# A nanobody against the OriC-binding nucleoid-associated protein

The starting design was a nanobody (VHH) that lay against a largely helical face of the OriC-binding nucleoid-associated protein from Enterobacteriaceae, using all three CDRs and part of its framework. All structures and binding outcomes here were computed, not measured.

Target sequence: MTAQEYLLKFRKINSLESLEKLYDHLNYTLTDDQDIINMYRAADHRRAELVSGGRLFDLGQVPKSVWHYVQ

Starting nanobody: QVQLQESGGGLVEAGGSLRLSCLGSGLFDSNYRVGWFRQAPGKEREFVASIFLLSSRTNYADSVKGRFTISRDNAKNTVYLQMSSLKPEDTAVYYCAGLDPGGTNVWGQGTQVTVSS

Here is the predicted structure of the unmutated complex.
Amino acid sequence: MTAQEYLLKFRKINSLESLEKLYDHLNYTLTDDQDIINMYRAADHRRAELVSGGRLFDLGQVPKSVWHYVQ
Amino acid sequence: QVQLQESGGGLVEAGGSLRLSCLGSGLFDSNYRVGWFRQAPGKEREFVASIFLLSSRTNYADSVKGRFTISRDNAKNTVYLQMSSLKPEDTAVYYCAGLDPGGTNVWGQGTQVTVSS
């Protein structure tokens, strides 16, 4: 599954708490290195969107300044 | 052009500690993720740990949680893997990887870690 496909799954979630629950489940169940990496990329991206008031960015296009607010 | 250089591998007794370094030119101040992977003889390569360079968020394989710590030093363009409570099953070639958000990965040459019982 691509990073874009994981991002679309994560975009159905509108809170950091719910995102972290889905992230934790996927981190536990995924075994393929590329799936795990793509999931991490998408989860990081969605965290940045949620801390930006839900603003959507194209994958890889989150402004660097936003990352100061992501935990 | 992104380039990676691992160092710090060696022979260590079980229960011991070792710190691996990944020197990365061209990675820092980008939205790359840096990962450590390992491959034991006759096994598939497996994920060990990663850090997202812009947020410093870390992730660990269950087999290393509580024993390994990934960290970064931006001033030195270096990512570290601090390994403690080492076990013979940690014996592998350890690879540092720069994980591009576009899906292209850059790999180092690997460093051998051998844990003797």

Numbering is sequential along each chain and follows no antibody scheme. Centrally, binder Arg33 lay against target Tyr40 and paired with target Asp44. Binder Phe37 and Leu99 covered target Ile37, while CDR3 hydrogen-bonded to target Arg41. In CDR2, Phe52 and Leu54 met target Trp67, and Arg57 reached target Glu20. Each variant carried nanobody mutations made on the baseline, the best design up to that point.

## 1. Leu54Gly and Leu99Phe

Leu54 in CDR2 rested on target Trp67, and Leu99 in CDR3 on target Ile37. Next to the starting design, the double variant was predicted to bind better, and it became the baseline. Gly54 only grazed the tryptophan, while Phe99 kept the isoleucine contact. The aromatic ring may have covered that hydrophobic spot better, but neither mutation was tested alone.

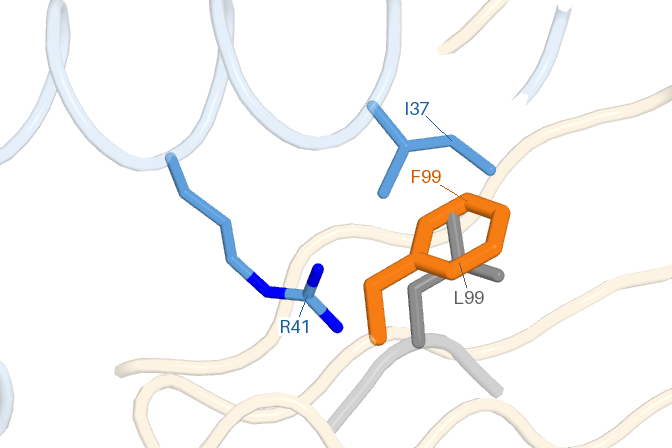
Leu99Phe beside target Ile37 and Arg41, with the old side chain gray, the new one orange and target residues blue. Dashes in these pictures mark polar contacts in a single prediction; only those that persist from model to model count as bonds in the text.

## 2. Ser50Pro and Gly103Ala

Ser50 in CDR2 brushed target Tyr40, and Gly103 in CDR3 brushed target Arg41. For this variant, predicted affinity fell sharply relative to the baseline. No reliable pose emerged. Proline may have distorted the strand leading into CDR2, though the alanine's share is unknown.

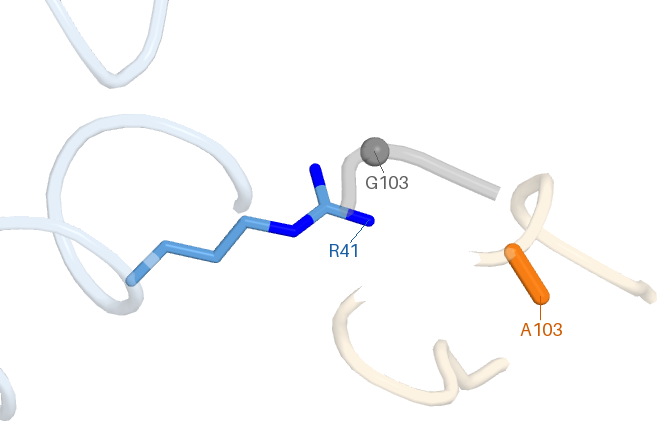
Gly103Ala near target Arg41, with the variant laid onto the earlier pose.

## 3. Arg57Leu and Asn59Trp

In CDR2, Arg57 formed a salt bridge with target Glu20, bonded to the backbone of target Gln71 and lay against the like-charged target Arg47. Asn59 hydrogen-bonded to target Tyr23 and touched target Tyr40. With both replaced, the binder was expected to grip far worse, and it could not be placed with confidence. Hydrophobic side chains probably could not stand in for this polar network.

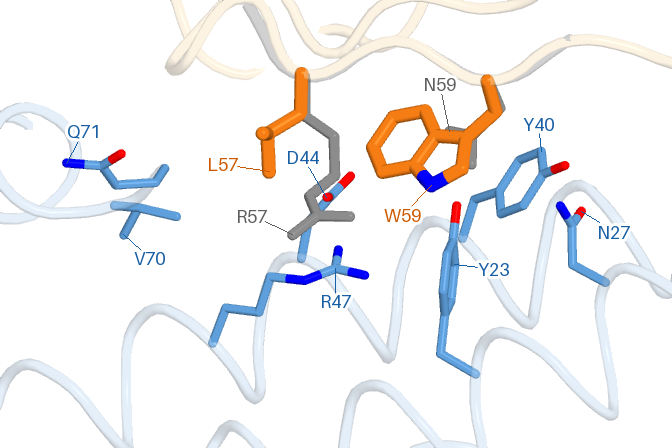
Arg57Leu and Asn59Trp laid onto the earlier pose, near target Tyr23, Tyr40, Arg47 and Gln71.

## 4. Ser50Ile and Phe99Leu

Ser50 sat at the edge of target Tyr40, and Phe99 covered target Ile37. Compared with the baseline, this variant was predicted to bind much worse. Its placement was uncertain. Since the starting design had accommodated Leu99, suspicion fell on the bulky, branched Ile50, although that mutation was not isolated.

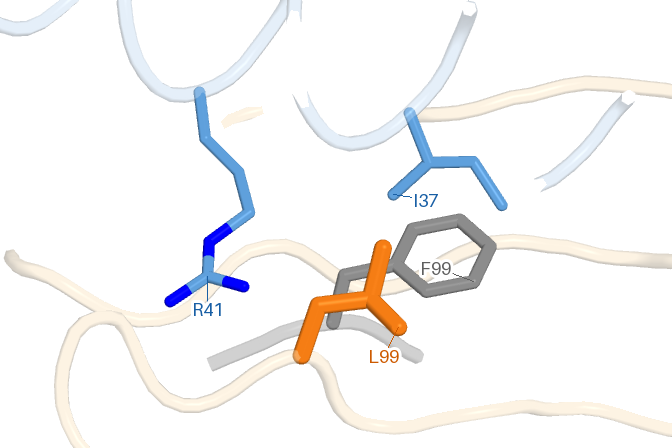
Phe99Leu beside target Ile37 and Arg41.

## 5. Asp29Phe and Asn105Lys

Asp29 in CDR1 just reached target Lys64, and Asn105 in CDR3 hydrogen-bonded to target Arg41. Computed affinity dropped far below the baseline's. Without a trustworthy pose, the contacts offered no explanation. Removing an acid and adding a base, each near a positive target residue, may have been electrostatically costly.

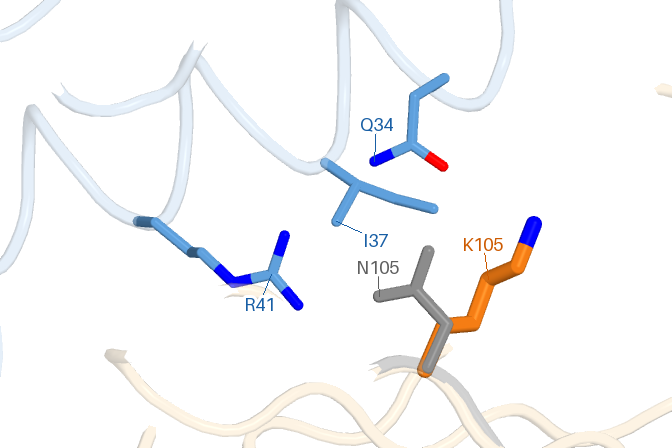
Asn105Lys laid onto the earlier pose, near target Gln34, Ile37 and Arg41.

## 6. Arg33His

Arg33 in CDR1 leaned on target Tyr40 and formed a salt bridge with target Asp44, but also lay close to target Arg47. With Arg33His, the binder was predicted to grip better, and the mutation was carried forward.

His33 nestled against target Tyr40, Arg41 and Asp44, hydrogen-bonding to the aspartate and to the tyrosine's backbone. A compact, mostly neutral ring probably suited this patch of mixed charge, satisfying the acid without repelling the neighboring arginines.

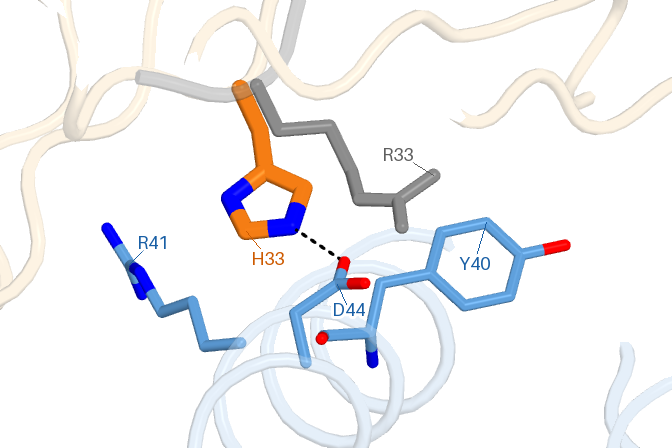
Arg33His among target Tyr40, Arg41 and Asp44.

## 7. Arg57Asp and Phe99Leu

Arg57 still linked target Glu20 and Gln71, and Phe99 rested on target Ile37. Next to the new baseline, this variant bound worse in the prediction. The pose shifted, with Leu99 touching target Ile37 and Tyr40. Asp57 lost the arginine's contacts and sat near target Asp24, so charge repulsion was a plausible contributor, though the two mutations' effects could not be separated.

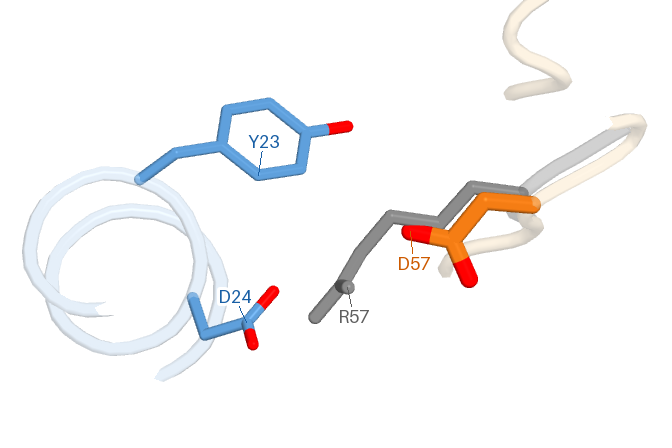
Arg57Asp near target Tyr23 and Asp24, with the old binder laid onto the new pose.

## 8. Asn31Ile

Asn31 in CDR1 hydrogen-bonded to target Trp67. For the Asn31Ile variant, predicted affinity fell. Ile31 found no lasting contact, and although binder Tyr32 settled against the tryptophan, binder His33 lost its bond to the backbone of target Tyr40 and its packing against target Asp44. The asparagine's amide may have helped hold CDR1 in register.

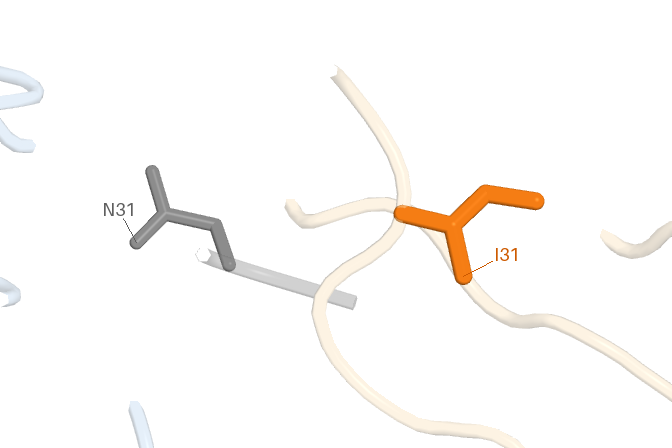
Asn31Ile, with the old binder laid onto the new pose and no target residue close enough to draw.

## 9. Arg57Glu

This mutation reversed the charge of Arg57, the partner of target Glu20, with nothing else changed. With Arg57Glu, the modelled grip was far weaker. The pose moved, leaving Glu57 near both Glu20 and Asp24 of the target. Trading a salt bridge for repulsion from two acids was the likely cause, in keeping with the aspartate variant.

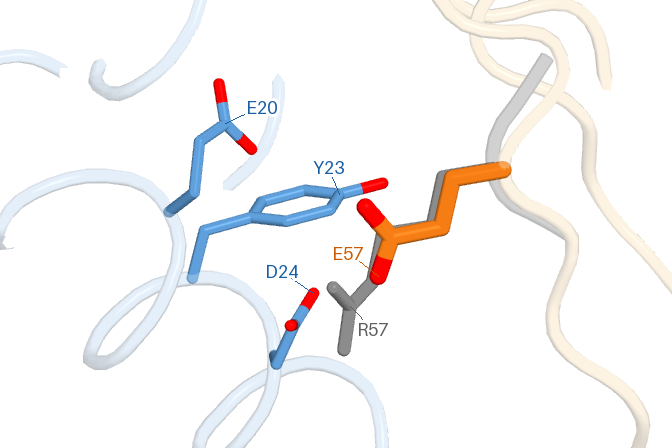
Arg57Glu near target Glu20, Tyr23 and Asp24, with the old binder laid onto the new pose.

## 10. Gly54Trp

Gly54 in CDR2 made only glancing contact with target Trp67. Against the baseline, the Gly54Trp variant was predicted to bind worse. Trp54 did lie against target Lys64 and Trp67, so the contacts alone did not explain the result. The loop may have preferred glycine's backbone freedom, which would also fit the first variant.

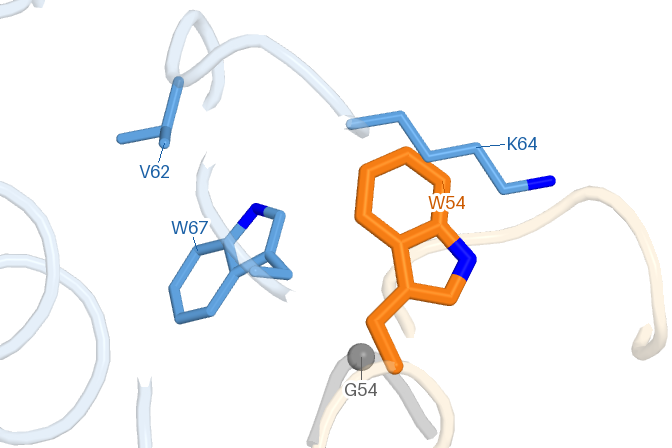
Gly54Trp beside target Val62, Lys64 and Trp67.

## 11. Asn105Arg

Asn105 in CDR3 hydrogen-bonded to target Gln34 and Arg41. For Asn105Arg, computed affinity stayed about level, and the baseline was retained. Arg105 kept only the glutamine bond. Elsewhere, binder Phe47 gained packing against target Asp33, while binder His33 let go of target Tyr40. These changes may have balanced out, and positive charge at position 105 was apparently tolerable in itself.

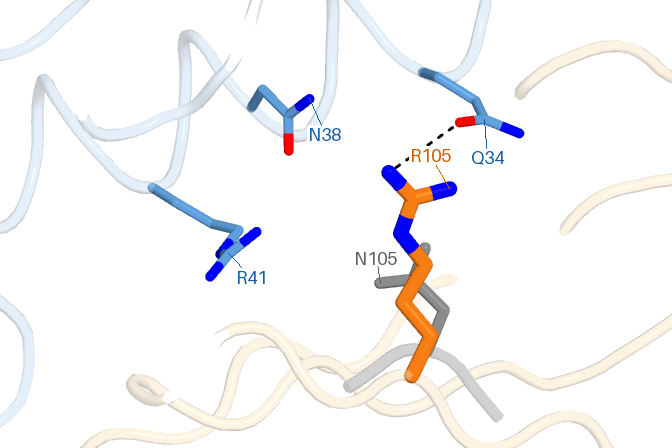
Asn105Arg beside target Gln34, Asn38 and Arg41.

## 12. His33Asp

Binder His33 was seated among target Tyr40, Arg41 and Asp44. With His33Asp, the binder was expected to hold the target far less well. The new aspartate formed a salt bridge with target Arg41, but binder Asp100 and Asn105 lost their hydrogen bonds to that residue. It seemed to compete with CDR3 for the arginine while giving up the ring's packing.

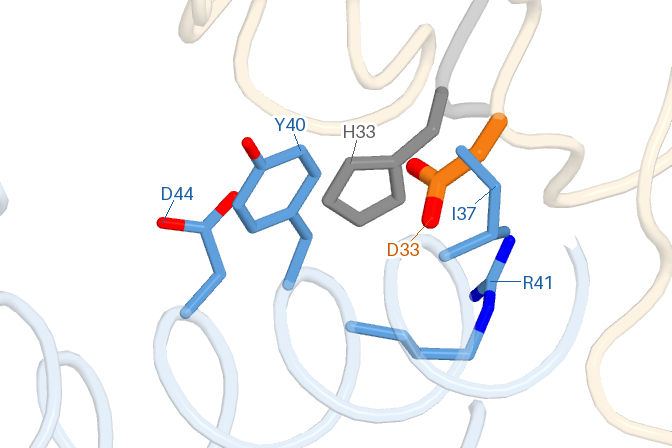
His33Asp among target Ile37, Tyr40, Arg41 and Asp44.

## 13. Arg57Trp

Besides its polar bonds to target Glu20 and Gln71, Arg57 lay along target Arg47. Next to the baseline, the Arg57Trp variant was predicted to bind far worse. No convincing pose was found. Together with the other replacements here, this suggested that bulk could not substitute for a long, positively charged side chain.

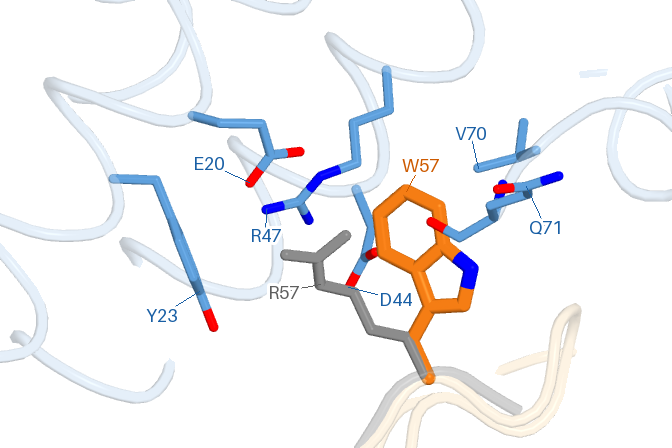
Arg57Trp laid onto the earlier pose, near target Glu20, Tyr23, Arg47 and Gln71.

## 14. Gly103Leu

Gly103 in CDR3 only skimmed target Arg41. For the Gly103Leu variant, predicted affinity rose, and it became the baseline.

Leu103 hydrogen-bonded to target Arg41 through its backbone, and the pose shifted. Binder Asn31 reached the backbone of target Val70 and binder His33 engaged target Tyr23, while binder Phe47 left target Tyr40 and binder Phe52 left target Trp67. The leucine side chain made no evident target contact, so it may have acted by restricting the loop's shape. Similar rearrangements had accompanied the acids at position 57, so those new contacts alone did not explain the gain.

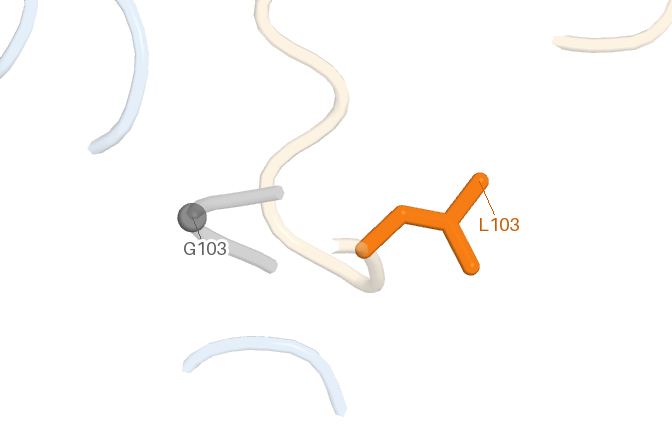
Gly103Leu, with the old binder laid onto the new pose and no target residue close enough to draw.

## 15. Asn31Ser and His33Arg

Asn31 now bonded to the backbone of target Val70, and His33 contacted target Tyr23, Tyr40 and Asp44. With both CDR1 mutations, the predicted grip was much weaker. Ser31 met target Lys64 and Trp67. Arg33 regained its salt bridge with target Asp44, but lost target Tyr23 and again approached target Arg47. That repulsion may have contributed.

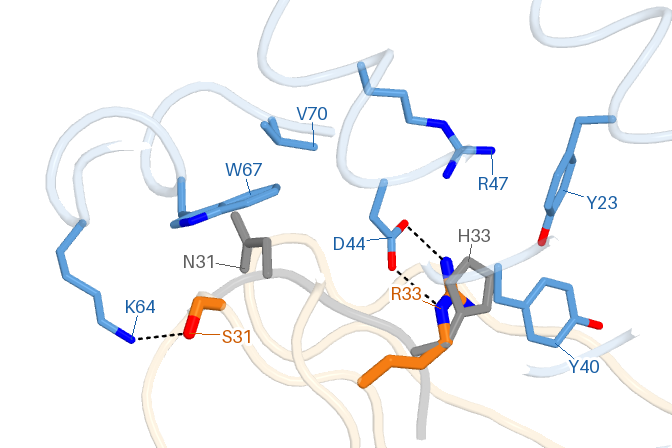
Asn31Ser and His33Arg with target residues including Tyr40, Asp44, Arg47, Lys64 and Trp67.

## 16. Asn31Ser

Here only Asn31, the partner of target Val70, was changed. Compared with the baseline, the Asn31Ser variant was computed to bind worse. Ser31 merely grazed target Trp67, and binder His33 lost target Tyr23. Serine was perhaps too short to replace the amide. The loss was smaller than in the double variant, implying an additional cost from Arg33.

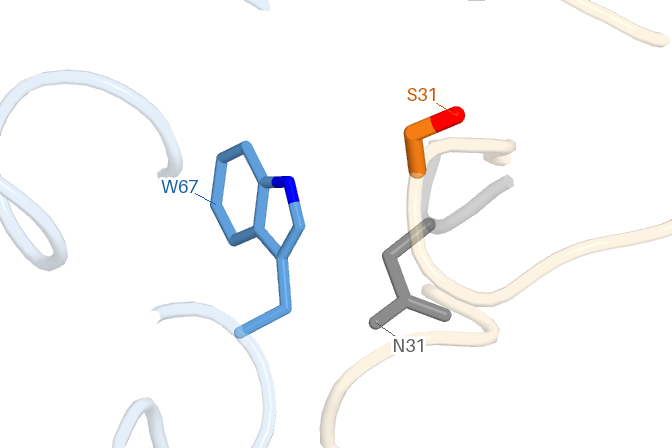
Asn31Ser near target Trp67, with the old binder laid onto the new pose.

## 17. His33Arg and Thr104Gly

His33 hydrogen-bonded to target Tyr23 and Asp44, while Thr104 in CDR3 lightly touched target Arg41. For this variant, predicted affinity fell steeply. In a shifted pose, Arg33 met target Tyr40 and Asp44, Gly104 had no stable contact, and binder Asn31 and Ser50 lost their hydrogen bonds. This fitted a preference for histidine at position 33, though a more flexible CDR3 could also have mattered.

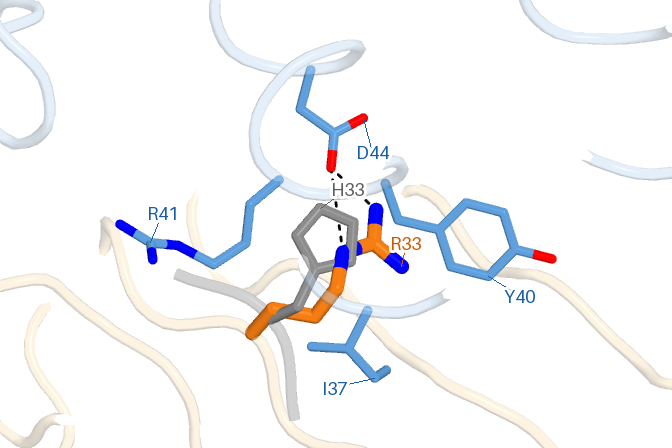
His33Arg near target Ile37, Tyr40, Arg41 and Asp44, with the old binder laid onto the new pose.

## The resulting design

The best design was variant 14, carrying Arg33His, Leu54Gly, Leu99Phe and Gly103Leu. It was predicted to bind far better than the start, with a confidently modelled interface.

Final nanobody: QVQLQESGGGLVEAGGSLRLSCLGSGLFDSNYHVGWFRQAPGKEREFVASIFLGSSRTNYADSVKGRFTISRDNAKNTVYLQMSSLKPEDTAVYYCAGFDPGLTNVWGQGTQVTVSS

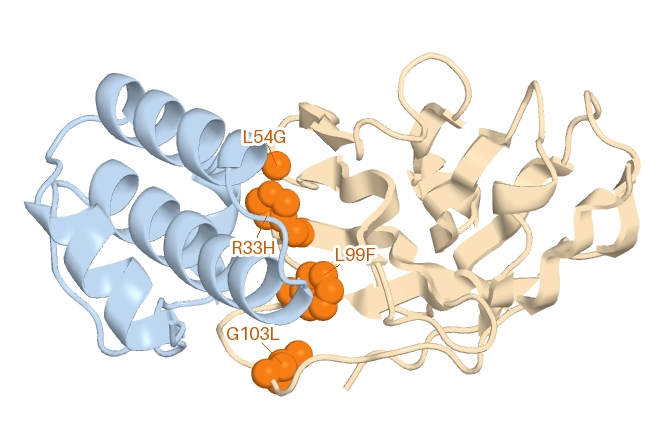
The final complex, with the target pale blue, the binder pale orange and side chains that differ from the start as orange spheres.

## What this target wants

The predictions favored side chains matched to the local charge. Binder position 57 did best as arginine, which in the final pose paired with target Glu20 and Asp24. Position 33 did best as histidine, linking target Tyr23, Tyr40 and Asp44 where acid and bases lay together. Position 31 favored asparagine, bonded to the backbone of target Val70.

Around these, the favored design covered target Ile37 with the aromatic rings of Phe37, Phe99 and Trp107, and set Phe52 against target Asp44, Arg47 and Gln71. Framework Arg45 and Phe47 held target Asp33. CDR3 engaged target Arg41 through Asn105 and the backbones of Asp100, Pro101 and Leu103, so loop shape probably mattered there.

The predictions argued against acidic or hydrophobic residues at binder position 57, either charge at 33, isoleucine or serine at 31, and tryptophan at 54. Less directly, they favored keeping the small Ser50 against target Tyr40. A new contact did not guarantee better predicted binding, particularly when existing hydrogen bonds were lost along the way.